# Shaping a nanobody against yeast DNA damage-inducible protein 1

The nanobody in this study covers a helix and a neighbouring strand on DNA damage-inducible protein 1 from Saccharomyces cerevisiae. The helix offers a hydrophobic patch flanked by acidic side chains, the strand exposes backbone groups for hydrogen bonding, and nearby loops add a methionine and a lysine.

Target sequence: MRGSHHHHHHGSDLTISNELTGEIYGPIEVSEDMALTDLIALLQADCGFDKTKHDLYYNMDILDSNRTQSLKELGLKTDDLLLIRGKISNSKLN

Starting nanobody: QVQLQESGGGLVQPGGSLRLSCTASESIPRPLISGWYRQISGKERELVARIFNADGDTDYSDSVKGRFTITRDNTKNTVYLQMNSLKRGDTAVYYCNARVYYRGSVEDIWGQGTQVTVSS

Predicted starting complex, target first:
């Protein structure tokens, strides 16, 4: 595919809710071509995300922070909400 | 405008070591991930190692795990690749990379590359 002008290059806007702190971040501008690992790095910088303590949720699913899939491949759309939640401790799995 | 300059490449015998450095010409705005890639002759550029700016977490390709170590010195705008136990298959041009957030996009900044040759 060559230089297509099918769409303006608008970023998608995400809202990030940190359920541990009550903080809400957004709009966070991202692009559909952004890899999930890039998004994680952005959230670490801007939203206090800590890979050792937090998981990132989309539509009740945990997004795997090691994935290189693009946001488009993960199905994220503009105005989607992502949740930062605490990791479940293994010592509390009883 | 930001330029990455690699150094430390050269000729080395199998089993030897080299340390590559990558220095940015100025502070990089909004850096997310720094890394080293290599291009073996006749092949596509491949990831060697990367380091996440915010927490220092690292990833390595399977072919270099245990032999190569990436580190970052934020005070010097420099990323290092320590390369130990070098093999002939490590011969390649090594490129420094920074993935930078700008207005909703992530863009690559690439160095010009430094040659590493492992030969007796």
């Amino acid at each position: 595919m060559r230089g297509s002008h099918h769409h303006h290059h608008h970023g998608s806007d995400l809202t990030i809710s940190n359920e541990l702190t009550g903080e809400i971040y957004g709009p966070i501008e991202v692009s559909e071509d952004m890899a999930l690992t890039d998004l994680i790095a952005l959230l670490q910088a801007d939203c206090g995300f800590d890979k050792t303590k937090h998981d990132l949720y989309y539509n009740m699913d945990i997004l795997d922070s090691n994935r290189t899939q693009s946001l488009k491949e993960l199905g994220l759309k503009t105005d989607d909400l992502l949740l930062i939640r605490g990791k479940i401790s293994n010592s509390k799995l009883n | 405008q930001v330029q990455l300059q690699e150094s430390g490449g050269g000729l080395v015998q199998p089993g030897g070591s080299l340390r590559l450095s990558c220095t940015a010409s100025e502070s990089i705005p909004r850096p997310l991930i720094s890394g080293w890639y290599r291009q073996i002759s006749g092949k596509e550029r491949e990831l060697v190692a990367r380091i996440f700016n915010a927490d220092g977490d690292t990833d390595y390709s399977d072919s270099v795990k245990g032999r190569f170590t990436i580190t970052r010195d934020n005070t010097k705008n420099t990323v290092y690749l320590q390369m130990n136990s070098l093999k002939r298959g490590d011969t390649a041009v090594y490129y420094c990379n920074a993935r930078v957030y700008y207005r909703g996009s992530v863009e690559d900044i690439w160095g010009q590359g430094t040659q590493v040759t492992v030969s007796s």

All three binding loops take part. CDR1 lies against target A41, L42 and D46, CDR2 reaches along the helix to target Q44 and K51, and CDR3 runs from the target strand at E29 and S31 to M34, D38 and L42.

Every structure and outcome here is computed, and none comes from a measurement. Each round mutates the current lead, the best design so far, and is judged against it. Mutations always refer to the nanobody.

## Round 1: D55N

Nanobody D55, in CDR2, hydrogen bonds to target Q44, and D55N removes its charge while preserving its shape. By the model, the variant is more likely to bind, and it becomes the current lead.

N55 keeps the hydrogen bond, and nanobody A54 gains contact with target A45. The salt bridge to target K51 passes from nanobody D57 to D59, while D57 now sits near the like charge of target D50. The added packing may help, but these mixed changes offer no single explanation.

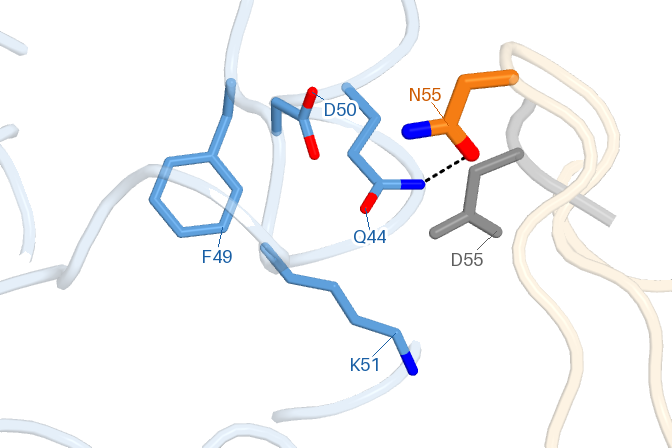
D55N beside target Q44, F49, D50 and K51, with the old side chain gray, the new one orange and target residues blue. In every panel, a dashed line is a polar contact in that particular model; the text follows the consensus of the predictions, so the two can differ.

## Round 2: R50S/N55D/E107Y

R50S shortens a CDR2 residue that rests on target T37, N55D restores the aspartate facing target Q44, and E107Y alters a CDR3 position with no lasting contact. The combination raises the modelled likelihood of binding and is carried forward.

Neither S50 nor Y107 holds the target steadily. Nanobody D55 keeps its hydrogen bond, and both it and D57 now form salt bridges with target K51. This pairing plausibly helps, although no one mutation can take the credit.

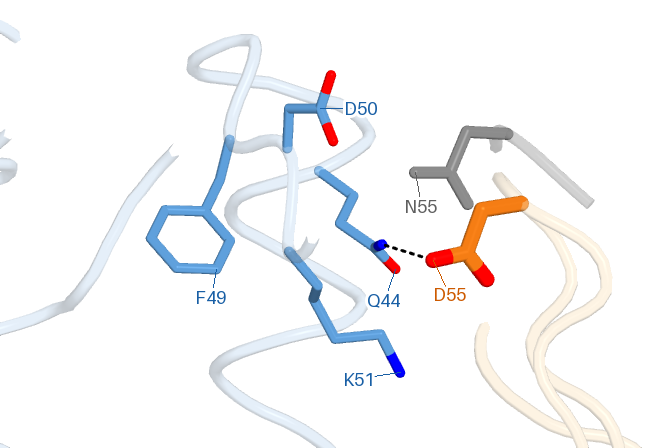
N55D with target Q44, F49, D50 and K51.

## Round 3: F52Y/Y101K/G104Q

Nanobody F52, in CDR2, lies against target I40 and A41. In CDR3, Y101 covers target M34 and L42 and bonds to the backbone of target E29, while G104 pairs with the backbone of target S31. With F52Y/Y101K/G104Q, the model finds binding far less likely.

No reliable bound arrangement emerges. Lysine is probably a poor substitute for a ring on a hydrophobic surface, but any of the three mutations could contribute.

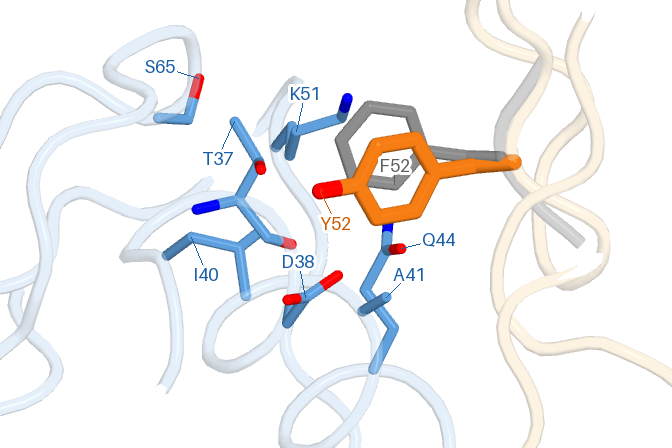
F52Y laid onto the current lead's pose, with target T37, I40, A41 and Q44.

## Round 4: R30N/A54V/Y102R

R30N removes the CDR1 charge that pairs with target D46, A54V enlarges a CDR2 residue touching target Q44, and Y102R changes a CDR3 residue without a stable contact. This variant is much less likely to bind, by the model, which cannot place it with confidence. Losing the salt bridge is a reasonable suspect, though the three effects cannot be separated.

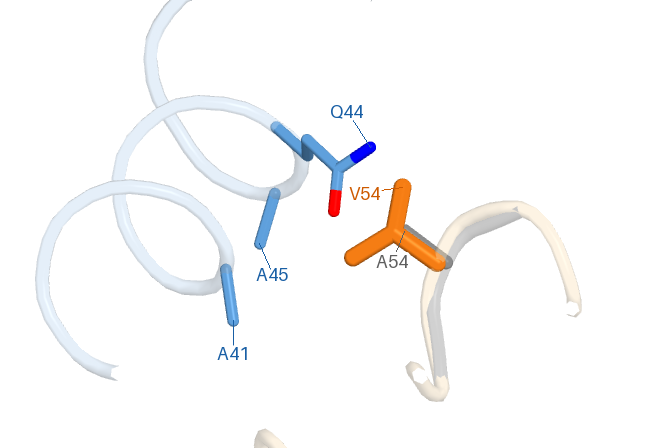
A54V overlaid on the current lead's pose, near target A41, Q44 and A45.

## Round 5: N53T

N53T puts a branched side chain at a CDR2 position that makes no persistent contact with the target. The predicted chance of binding falls, and the mutation is dropped. T53 makes no such contact either, so the interface does not explain the loss; an effect on loop shape is possible.

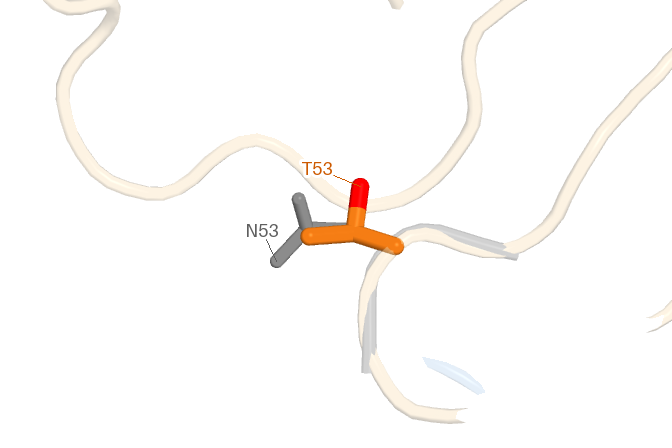
N53T, with no target residue near enough to draw.

## Round 6: S105E

Nanobody S105, in CDR3, only grazes target S31, and S105E makes it longer and acidic. The model rates binding about as likely as before, so the current lead stays.

E105 also just brushes target S31, and nanobody G104 loses a hydrogen bond to that residue while keeping its backbone pairing. The side chain at position 105 appears to contribute little.

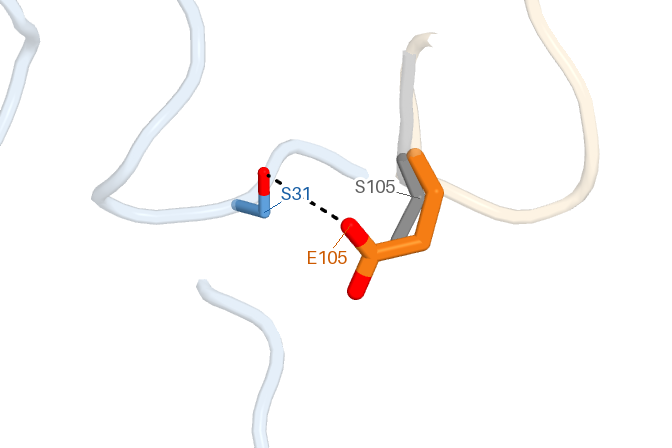
S105E next to target S31.

## Round 7: R30K/F52Y/S105G

R30K changes the positive partner of target D46, F52Y adds a hydroxyl to the ring on target I40 and A41, and S105G removes a side chain skimming target S31. Together they make the nanobody less likely to bind, by the model.

K30 preserves the salt bridge, and G105 remains marginal. Y52 touches target A41 and K51 but no longer I40, suggesting that the more polar ring sits less well, although its effect is not isolated.

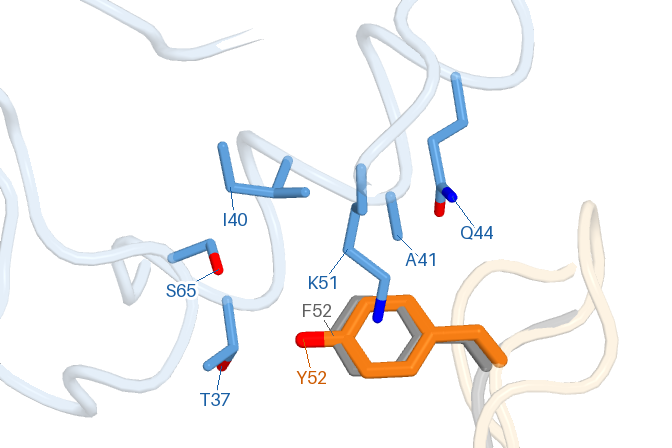
F52Y among target T37, I40, A41, Q44 and K51.

## Round 8: R99K/R103E/G104S

These mutations all fall in CDR3, where R99 lies against target D38 in a salt bridge, R103 brushes target E29, and G104 bonds through its backbone to target S31. Binding becomes far less likely in the model, and no dependable pose is found.

Lysine may not reproduce arginine's geometry, glutamate may be repelled by target E29, and serine may restrict a backbone shape open to glycine. Each remains an inference.

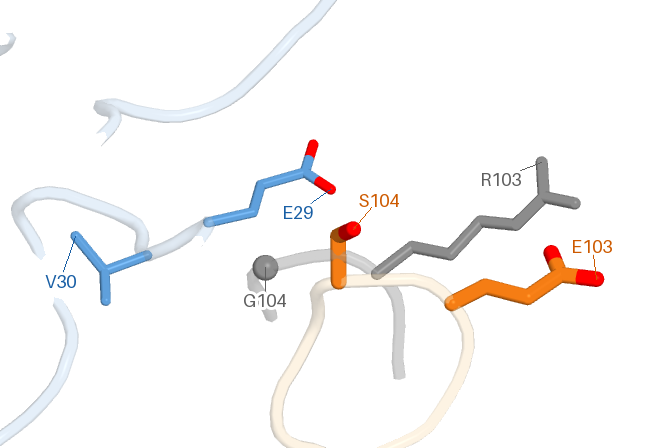
G104S and R103E placed on the current lead's pose, with target E29 and V30.

## Round 9: F52T/R103N

F52T replaces the ring on target I40 and A41 with a small polar group, and R103N neutralizes a residue at the fringe of target E29. The modelled likelihood of binding drops sharply.

T52 merely grazes target Q44, N103 stays peripheral, and nanobody G104 loses a hydrogen bond to target S31. The missing hydrophobic contact with the helix seems the likeliest cause, though the lost charge may also matter.

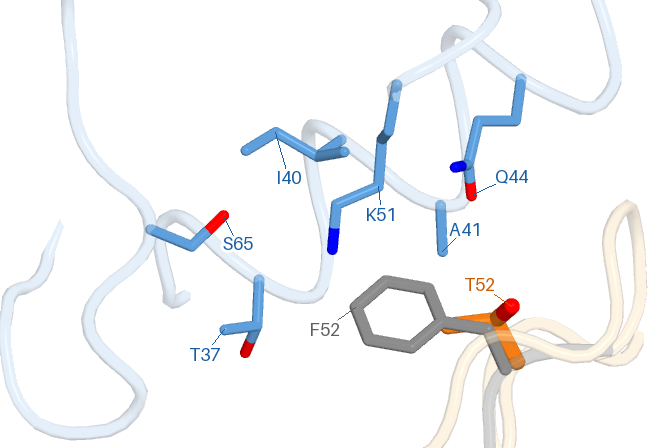
F52T with target T37, I40, A41, Q44 and K51.

## Round 10: G104Y

G104Y adds a large ring where the CDR3 backbone hydrogen bonds to target S31. By the model, the result is far less likely to bind.

Y104 keeps the backbone pairing, lies against target E29 and V30, and hydrogen bonds to E29. However, the additional bond to target S31 disappears, as does the contact of nanobody L32 with target D38. The bulk may strain the loop or shift the nanobody: new contacts need not make a better interface.

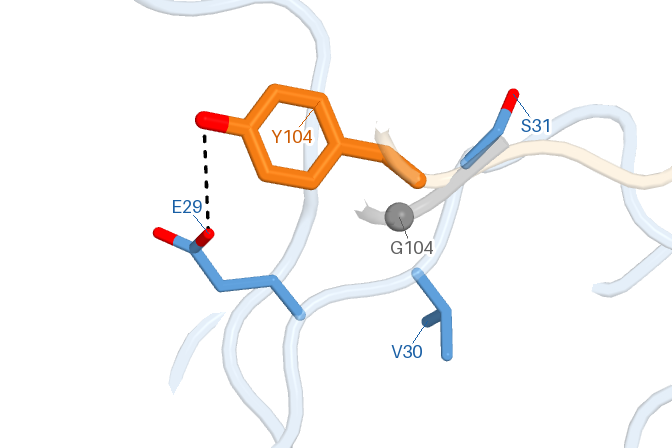
G104Y alongside target E29, V30 and S31.

## Round 11: S50R/N53D

Neither S50 nor N53 in CDR2 is in steady contact with the target. S50R restores the starting arginine, and N53D introduces an acid. The model judges the pair much less likely to bind.

R50 scarcely reaches target T37, and D53 finds no lasting partner. The contacts leave this large loss unexplained, though round 5 also suggests that position 53 is sensitive.

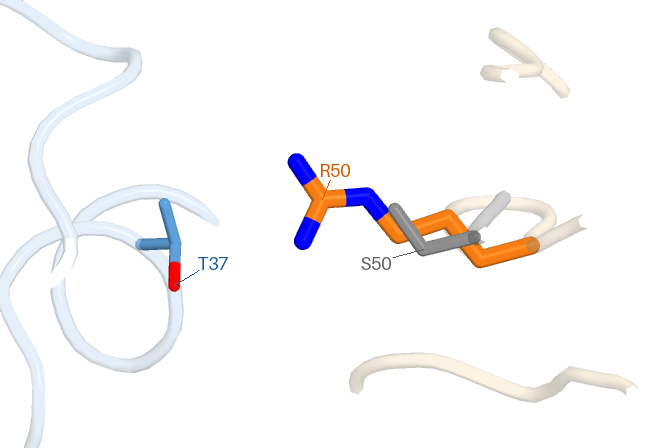
S50R near target T37.

## Round 12: R99G

R99G deletes the CDR3 side chain that rests on target D38 and pairs with its charge. This alone makes predicted binding far less likely, leaving no trustworthy pose. The arginine probably anchors CDR3 to the helix, although glycine could also loosen the loop.

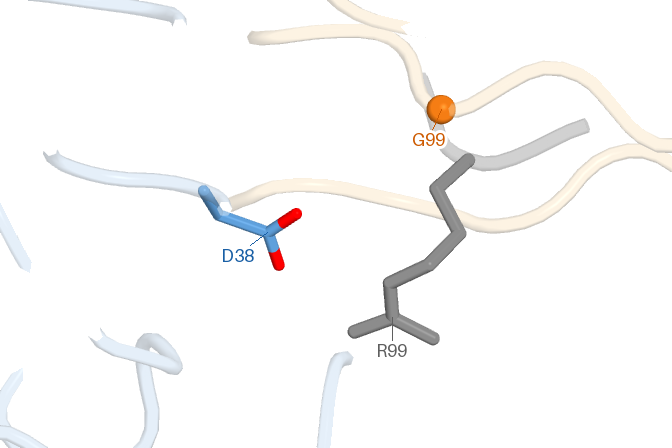
R99G with target D38.

## Round 13: F52V/D55K/R103G

F52V shrinks the residue on target I40 and A41, D55K reverses the charge facing target Q44 and K51, and R103G removes a side chain just reaching target E29. The variant's chance of binding is far lower, by the model.

V52 retains only target A41, K55 touches target Q44 without a hydrogen bond, and G103 stays marginal. Nanobody A54 gains target A45, but I33 loses target T37 and G104 loses a bond to target S31. Both salt bridges to target K51 vanish, so charge reversal and reduced packing probably act together.

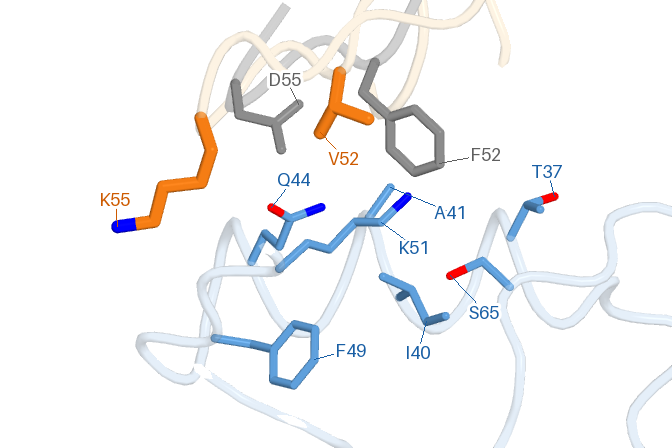
F52V and D55K with target I40, A41, Q44, F49 and K51.

## Round 14: R30V/F52H

R30V takes away the salt-bridge partner of target D46, while F52H offers a smaller, more polar ring to target I40 and A41. The model considers binding much less likely and settles on no clear pose. Disturbing a charge pair and a hydrophobic contact at once could account for this, in unknown proportions.

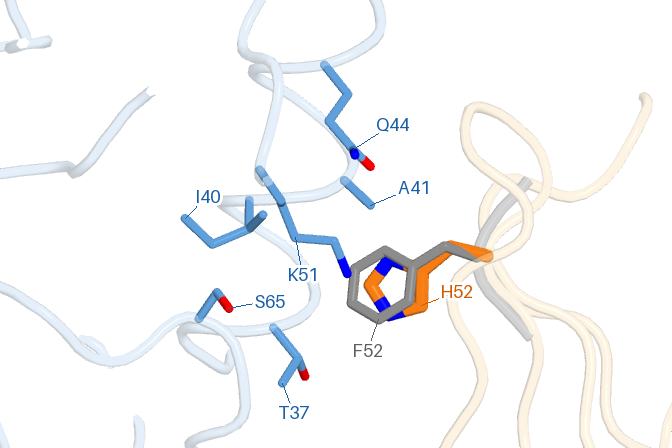
F52H superimposed on the current lead's pose, with target T37, I40, A41 and Q44.

## Round 15: I33S/F52Y/Y101F

I33S makes a CDR1 contact with target T37 and A41 small and polar. F52Y adds a hydroxyl beside target I40 and A41, and Y101F removes one from the residue bonded to the backbone of target E29. Predicted binding is far less likely, and the placement is uncertain.

F52Y still allows a defined pose in round 7, which hints that I33S, Y101F or both add to the damage.

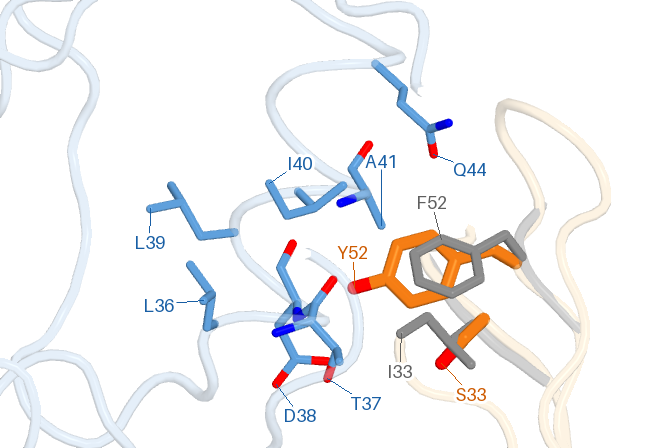
F52Y and I33S laid onto the current lead's pose, with target L36 through A41 and Q44.

## Round 16: F52R

F52R exchanges the ring on target I40 and A41 for a long, charged side chain. The nanobody becomes far less likely to bind, by the model, and has no convincing position on the target.

This single mutation isolates position 52. Arginine presumably suits the hydrophobic surface poorly, and it may also be repelled by nearby target K51.

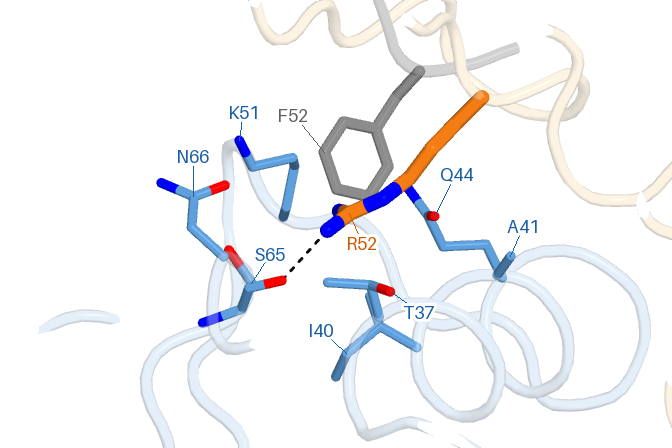
F52R with target I40, A41, K51, S65 and N66.

## Round 17: A54P

Nanobody A54 touches target Q44, and A54P constrains the CDR2 backbone there. The computed likelihood of binding falls steeply, with no reliable pose to inspect. Proline lacks a backbone NH and permits few conformations, so it may distort the loop that presents F52, D55 and D57.

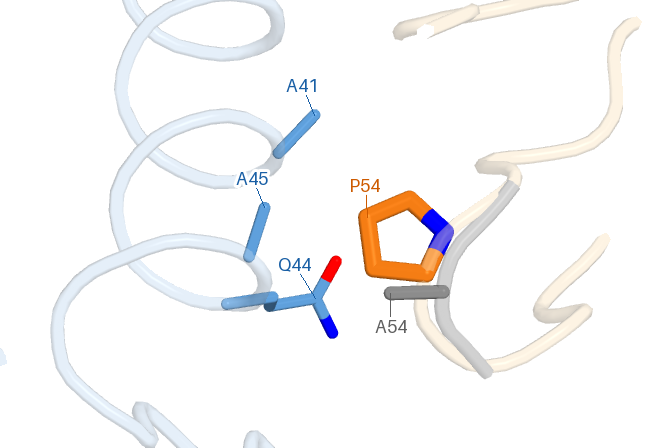
A54P overlaid on the current lead's pose, beside target A41, Q44 and A45.

## Round 18: P31L/A54V

P31L replaces a CDR1 proline with no stable target contact, and A54V enlarges the side chain against target Q44. By the model, this variant is more likely to bind, and it becomes the current lead.

V54 spans target Q44 and A45, while L31 makes no steady contact. Valine may fit the helix more fully, or replacing proline may help CDR1 settle. The result also suggests that the loss in round 4 owes more to R30N or Y102R than to A54V.

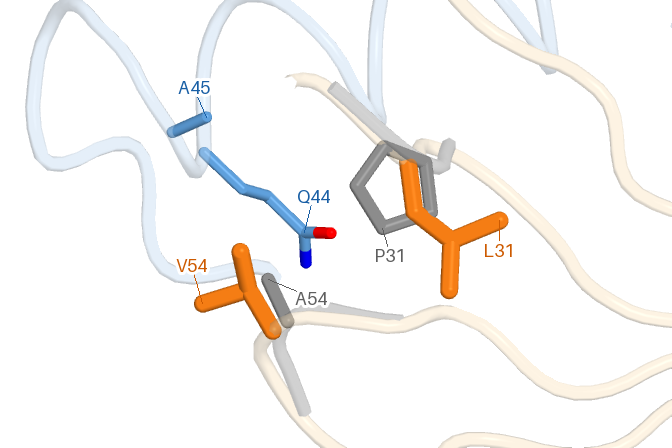
A54V and P31L, with target Q44 and A45.

## The final design

The best design overall comes from round 18 and is far more likely to bind than the starting nanobody, by the model. It carries P31L/R50S/A54V/E107Y, with position 55 back at aspartate, and its interface is predicted with confidence.

Final nanobody: QVQLQESGGGLVQPGGSLRLSCTASESIPRLLISGWYRQISGKERELVASIFNVDGDTDYSDSVKGRFTITRDNTKNTVYLQMNSLKRGDTAVYYCNARVYYRGSVYDIWGQGTQVTVSS

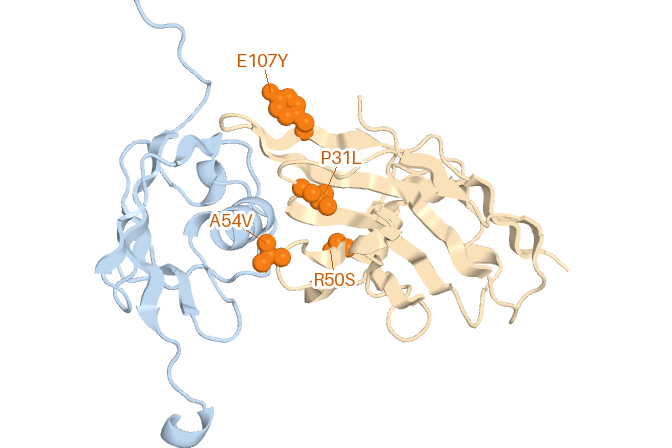
The whole final complex, with the target pale blue, the nanobody pale orange and side chains that differ from the start as orange spheres.

## What this target wants from a binder

The predictions favor a hydrophobic centre on the target helix. Nanobody L32, I33 and F52 surround target A41, and V54 extends the packing to target Q44 and A45. Phenylalanine is preferred at position 52: every variant replacing it fares worse, although only arginine is tested alone.

Around this centre, the favored designs supply complementary charges. Nanobody R99 meets target D38, R30 meets target D46, and D55 and D57 meet target K51. Neutral asparagine also serves at position 55 in the starting background. At the strand, the predictions favor keeping nanobody G104 for backbone pairing with target S31, and Y101 to bond to target E29 while covering target M34 and L42. Nanobody V106 adds packing on target M34 and D38 but is never varied.

The predictions argue against removing R99, placing arginine at 52, proline at 54 or a bulky ring at 104, and, less directly, lysine at 55. They also favor keeping N53, a reminder that a residue can matter without steadily touching the target.